Designing a helical minibinder against a Sphingobacterium DUF5675 protein

The starting design was a helical minibinder of 65 residues, and it had no convincingly defined position on its target, a DUF5675 family protein from an unclassified Sphingobacterium. All structures and binding outcomes described here were predicted by computer, and none was measured.

Target sequence: MIITIKREKRSEHATLSKVYVDGKYFCLALEDSVRDEKIPGSTAIPAGQYNVQLRKAGGMHARYSRLYPGLHRGMAQMMQVPNFEYVYIHIGNYFSDTAGCVLVGDYWKMKDGDYAVYGSTRTYLQLYVLMCKAWDNGEKVTVEIVSGPTFEEQCLS

Starting binder sequence: MSEEIKRLREGAERGDDEEVYEKIQELITKALVRGEDFFDDDPELWEELQALNKEVLARIERRQQ

Each candidate was made from the best design so far and compared with it. Substitutions always refer to the binder.

The first candidate combined Asp40Gly, in a loop, with Trp46Phe, in helix 3, and performed about as well in silico as the starting design. Removing a charge and shrinking an aromatic ring left the binder's placement unresolved, and neither change was kept.

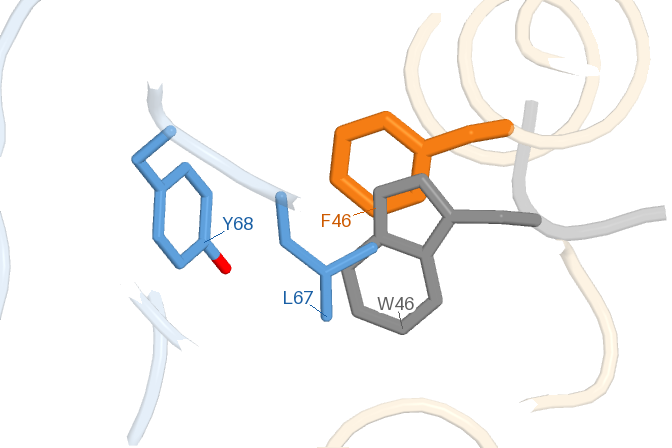
Trp46Phe with target Leu67 and Tyr68; close-ups show the old side chain in gray, the new one in orange and target residues in blue. In every panel, a dashed line is a polar contact in that particular model; some don't hold up in repeat predictions, and the text doesn't count them.

Glu26Arg, in helix 2, was neither favored nor disfavored by the calculation. Reversing this charge did not settle the binder on the target, and the starting design stood.

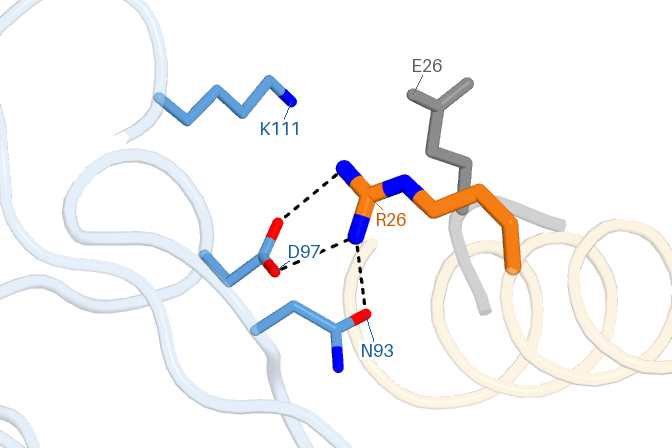
Glu26Arg with target Asn93, Asp97 and Lys111.

Arg34Lys in helix 2, together with Glu36Arg in the following loop, gave a poorer predicted binder. The pair added net positive charge, but there were no reliable contacts to explain its rejection.

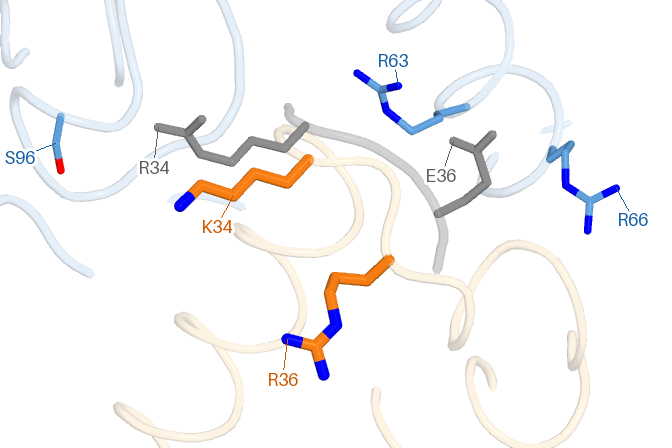
Arg34Lys and Glu36Arg with target Arg63, Arg66 and Ser96.

Val33Met underperformed in silico. It put a longer, more flexible side chain on helix 2, but the binding position remained uncertain and valine was retained.

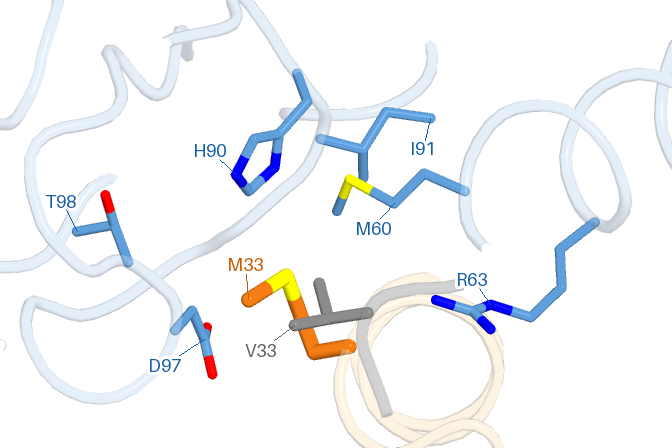
Val33Met with target Met60, Arg63, His90, Ile91, Asp97 and Thr98.

The calculation disfavored Glu22Ile, also in helix 2. An acid became a hydrophobic residue, again without a dependable complex to interpret, and the change was dropped.

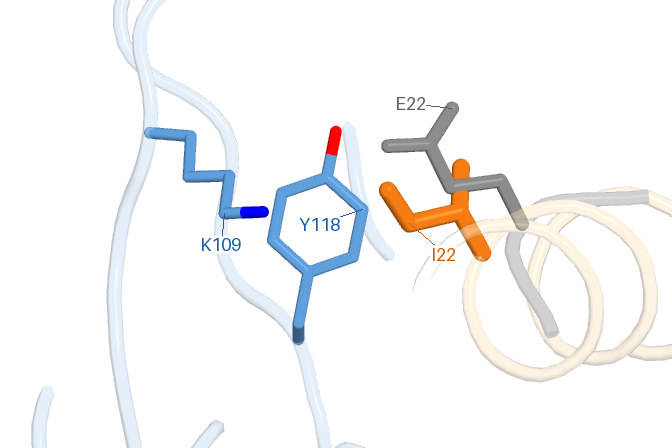
Glu22Ile with target Lys109 and Tyr118.

The candidate carrying Gln25Glu in helix 2 and Asp40Val in the loop was a better predicted binder and became the best design so far. The binder now had a defined position. Glu25 lay against target Gly119 and hydrogen-bonded to the backbone of Gly119, Ser120 and Thr121, where a loop runs into a helix. Backbone NH groups at the start of a helix lack their usual partners, and a carboxylate can satisfy them more strongly than glutamine's neutral amide. Val40 only grazed target Arg66. Glu25 therefore seemed the likelier cause, although neither substitution was tested alone.

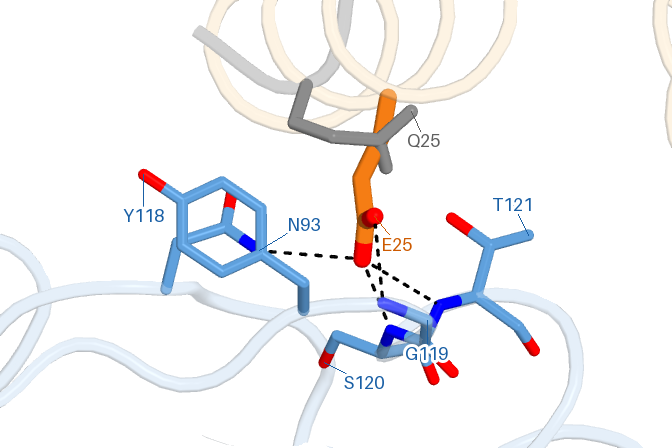
Gln25Glu with target Asn93, Tyr118, Gly119, Ser120 and Thr121.

Glu25Ile was a far poorer predicted binder and was discarded. An isoleucine side chain cannot accept hydrogen bonds, and the binder lost its defined position, suggesting that the glutamate had anchored it.

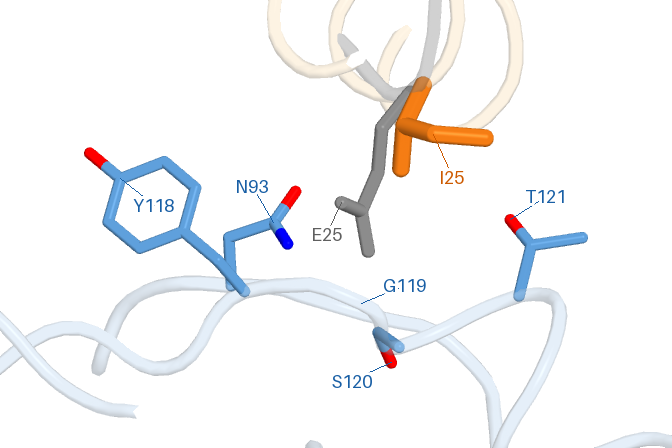
Glu25Ile, laid onto the earlier design's pose, with target Asn93, Tyr118, Gly119, Ser120 and Thr121.

Leu32Ile in helix 2, paired with Asp37Thr in the loop, was strongly disfavored by the calculation. Leu32 had nestled among target Arg63, Tyr64, Leu67, Tyr68 and Ile91, with its backbone hydrogen-bonded to Arg63, while Asp37 had formed a salt bridge with target Arg66. The candidate had no reliable placement. Either the reshaped hydrophobic side chain or the missing charge could have been responsible, and both changes were rejected.

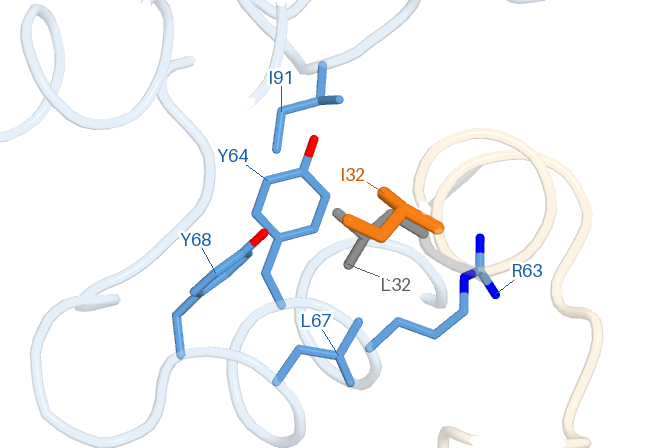
Leu32Ile with target Arg63, Tyr64, Leu67, Tyr68 and Ile91.

Asp16Glu, in a loop, combined with Glu26Arg outperformed the best design so far in silico, and both were carried forward. Residue 16 had no lasting contact in either form. Glu26 had merely brushed target Lys111, whereas Arg26 formed a salt bridge with Asp97, hydrogen-bonded to Asn93 and rested against Asn93 and Tyr94. These gains plausibly outweighed the loss of the binder's Thr29 hydrogen bond to Asn93 and its Val33 contact with His90. Glu26Arg had made no difference in the starting design, so arginine may have helped only once the helix was held in place.

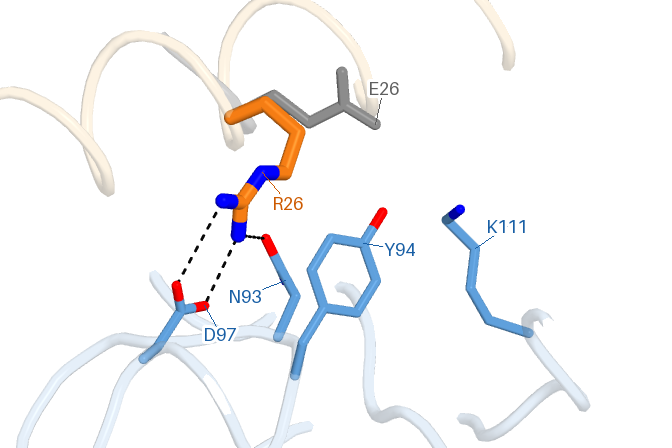
Glu26Arg with target Asn93, Tyr94, Asp97 and Lys111.

Arg26Pro with Leu32Ile gave a poorer predicted binder and was set aside. Proline, which tends to distort helices, touched target Tyr118 but made none of the arginine's interactions. Ile32 lost its packing with target Arg63 and Tyr68. Contacts shifted along helix 2, with binder Thr29 meeting Ile91 and Gly92 and binder Glu22 losing its hydrogen bond to Tyr107.

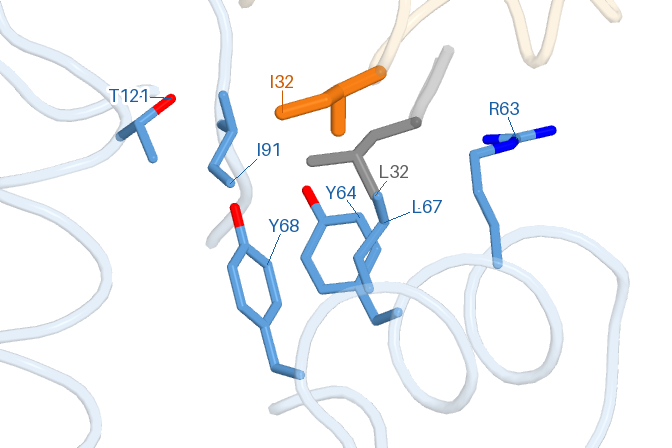
Leu32Ile with target Arg63, Tyr64, Leu67, Tyr68, Ile91 and Thr121.

Tyr21Phe, in helix 2, was an essentially equivalent predicted binder. Both rings lay against target Gly119, so the hydroxyl appeared dispensable, although binder Arg26 no longer packed against Asn93. Tyrosine stayed.

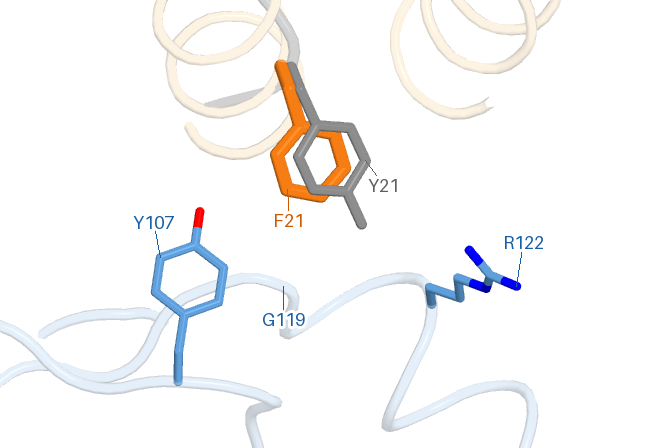
Tyr21Phe with target Tyr107, Gly119 and Arg122.

Leu32Ile alone underperformed by a wide margin in silico and was rejected. The backbone hydrogen bond to target Arg63 survived, as did contacts with Tyr64, Leu67 and Ile91, but packing with Arg63 and Tyr68 was again lost. Isoleucine branches closer to the backbone than leucine and probably filled this patch less well despite being the same size. The contacts did not explain why the penalty had been smaller alongside Arg26Pro.

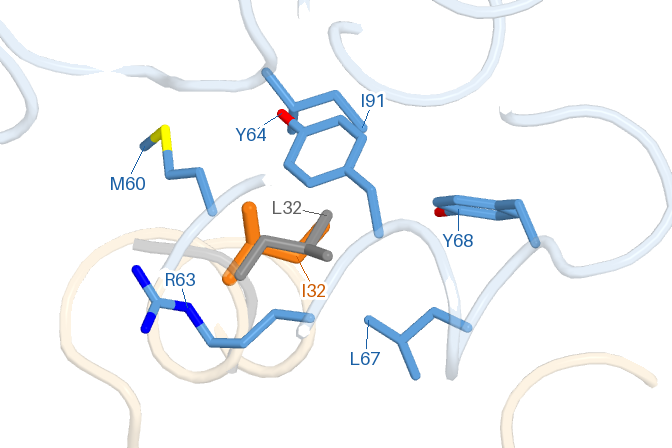
Leu32Ile with target Met60, Arg63, Tyr64, Leu67, Tyr68 and Ile91.

The calculation strongly disfavored Arg26Gln combined with Glu61Leu in helix 3. Gln26 scarcely reached target Asn93 and could not replace the salt bridge to Asp97, while Leu61 gave up the salt bridge to target Arg122. Binder Glu25 also lost its hold on the Gly119 backbone and some packing. New hydrogen bonds from Glu25 to Thr121 and Thr29 to Asn93 apparently did not compensate. The cost could not be divided between the substitutions, and neither was kept.

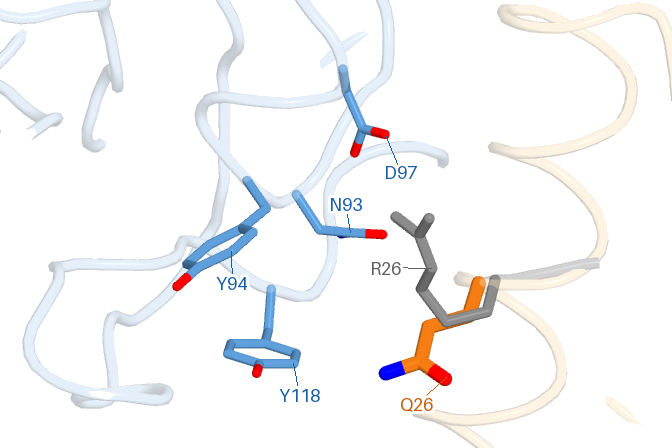
Arg26Gln with target Asn93, Tyr94, Asp97 and Tyr118.

Glu25Gly produced a much poorer predicted binder and was discarded. The glutamate had hydrogen-bonded to target Asn93 as well as the backbone from Gly119 to Thr121. Glycine made only a glancing contact with Arg122, and the binder sat differently. With both a hydrophobic side chain and no side chain disfavored here, the polar network looked central to positioning.

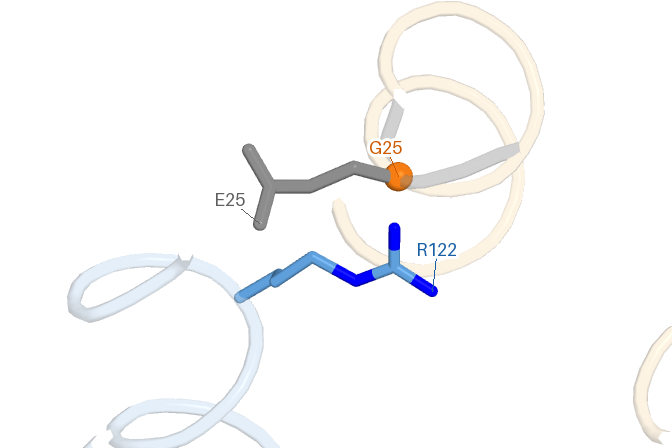
Glu25Gly, with the old binder laid onto the new pose and target Arg122 drawn.

Arg26Pro together with Phe39Leu, in the loop, greatly underperformed in silico. Pro26 retained only a faint contact with target Asn93, and Leu39 lost the phenylalanine's contact with Leu67. Binder Trp46 came away from target Leu67 and Tyr68, and Leu32 stopped packing against Arg63. New contacts from binder Glu22, Glu25 and Thr29 did not appear to offset this broad loosening, and the pair was dropped.

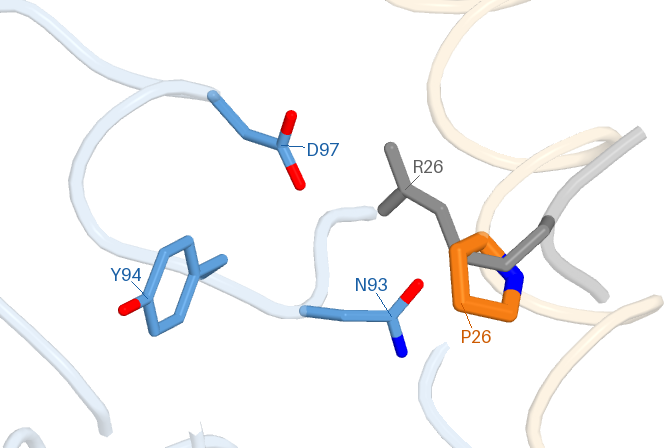
Arg26Pro with target Asn93, Tyr94 and Asp97.

Arg34His was favored by the calculation and became the best design so far. Arg34 had only skimmed target Asp97, but His34 hydrogen-bonded to it, and binder Val33 regained its contact with His90. The compact imidazole may have presented a hydrogen-bond donor at a better distance than the long, flexible arginine.

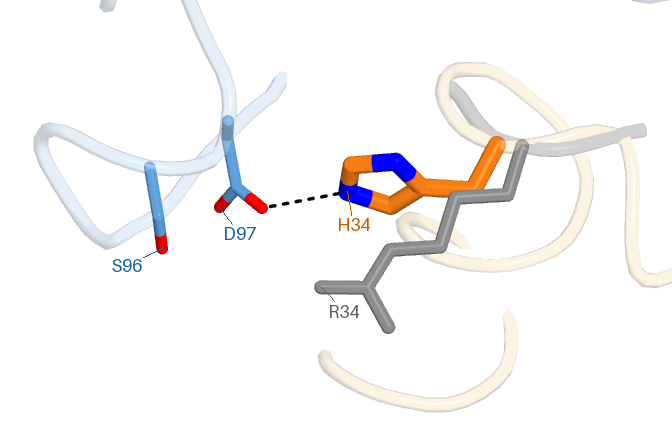
Arg34His with target Ser96 and Asp97.

Ile28Tyr, in helix 2, was a far poorer predicted binder and was not retained. Ile28 had lightly touched target Tyr68 and Thr121. The tyrosine packed against Thr121, and binder Glu25 gained contact with Tyr118, but Val33 left Asp97 and Trp46 lost both its hydrogen bond to the Leu67 backbone and its packing with Tyr68. The larger ring probably pushed neighboring parts of the interface apart.

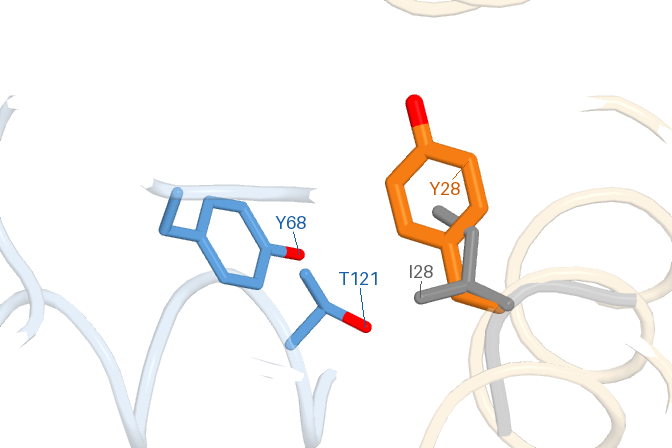
Ile28Tyr with target Tyr68 and Thr121.

Phe39Leu on its own outperformed the best design so far in silico and was kept. This time leucine preserved the contact with target Leu67. Binder Val40 gained a backbone hydrogen bond to Arg66, Glu25 a hydrogen bond to Thr121 and Thr29 contact with Asp97, while Leu32 lost Ile91. The smaller side chain may have let the loop settle closer. This cast suspicion on proline in the earlier pairing, although that candidate also lacked His34.

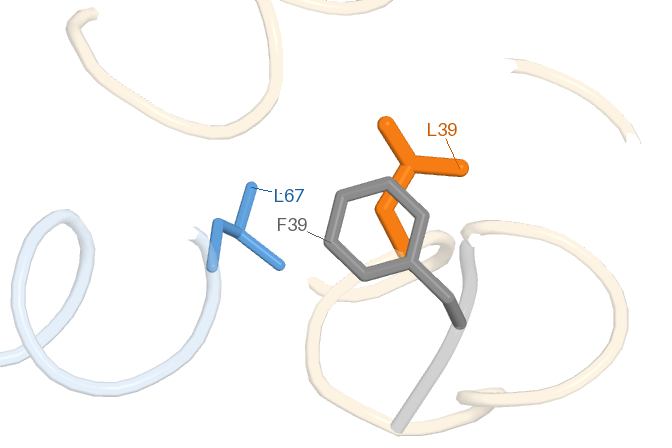
Phe39Leu with target Leu67.

That candidate was the best overall, a far better predicted binder than the start, with a confidently modelled interface. It carried Asp16Glu, Gln25Glu, Glu26Arg, Arg34His, Phe39Leu and Asp40Val.

Final binder sequence: MSEEIKRLREGAERGEDEEVYEKIERLITKALVHGEDFLVDDPELWEELQALNKEVLARIERRQQ

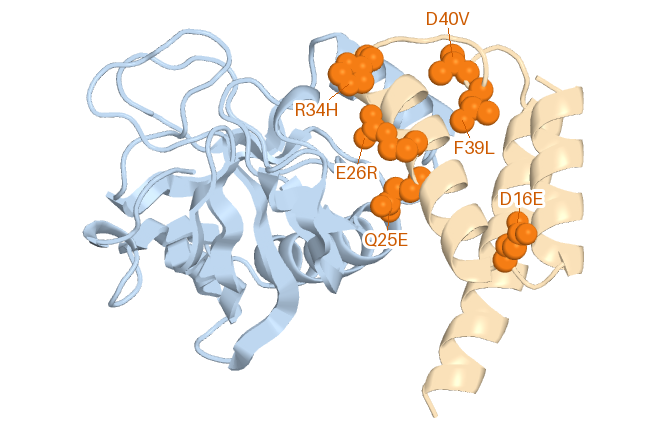
The final complex, with the target in pale blue, the binder in pale orange and side chains that differ from the start as orange spheres.

The predictions favored a binder whose helix 2 carried most of the interface. The clearest preference was for glutamate at position 25, facing the target backbone from Gly119 to Thr121. Arginine at 26 and histidine at 34 suited target Asp97, with the arginine also engaging Asn93 and Tyr94. Leucines at 32 and 39, supported by Val40 and Trp46, covered the target surface from Arg63 to Tyr68. Binder Glu22 and Glu61 paired with target Lys109 and Arg122, though their separate contributions to this interface were not established, and position 21 accepted either tyrosine or phenylalanine. The calculations argued against removing the carboxylate at 25, replacing leucine with isoleucine at 32 or placing a bulky ring at 28. Every candidate that gave up Arg26 was also disfavored, though each carried a second substitution.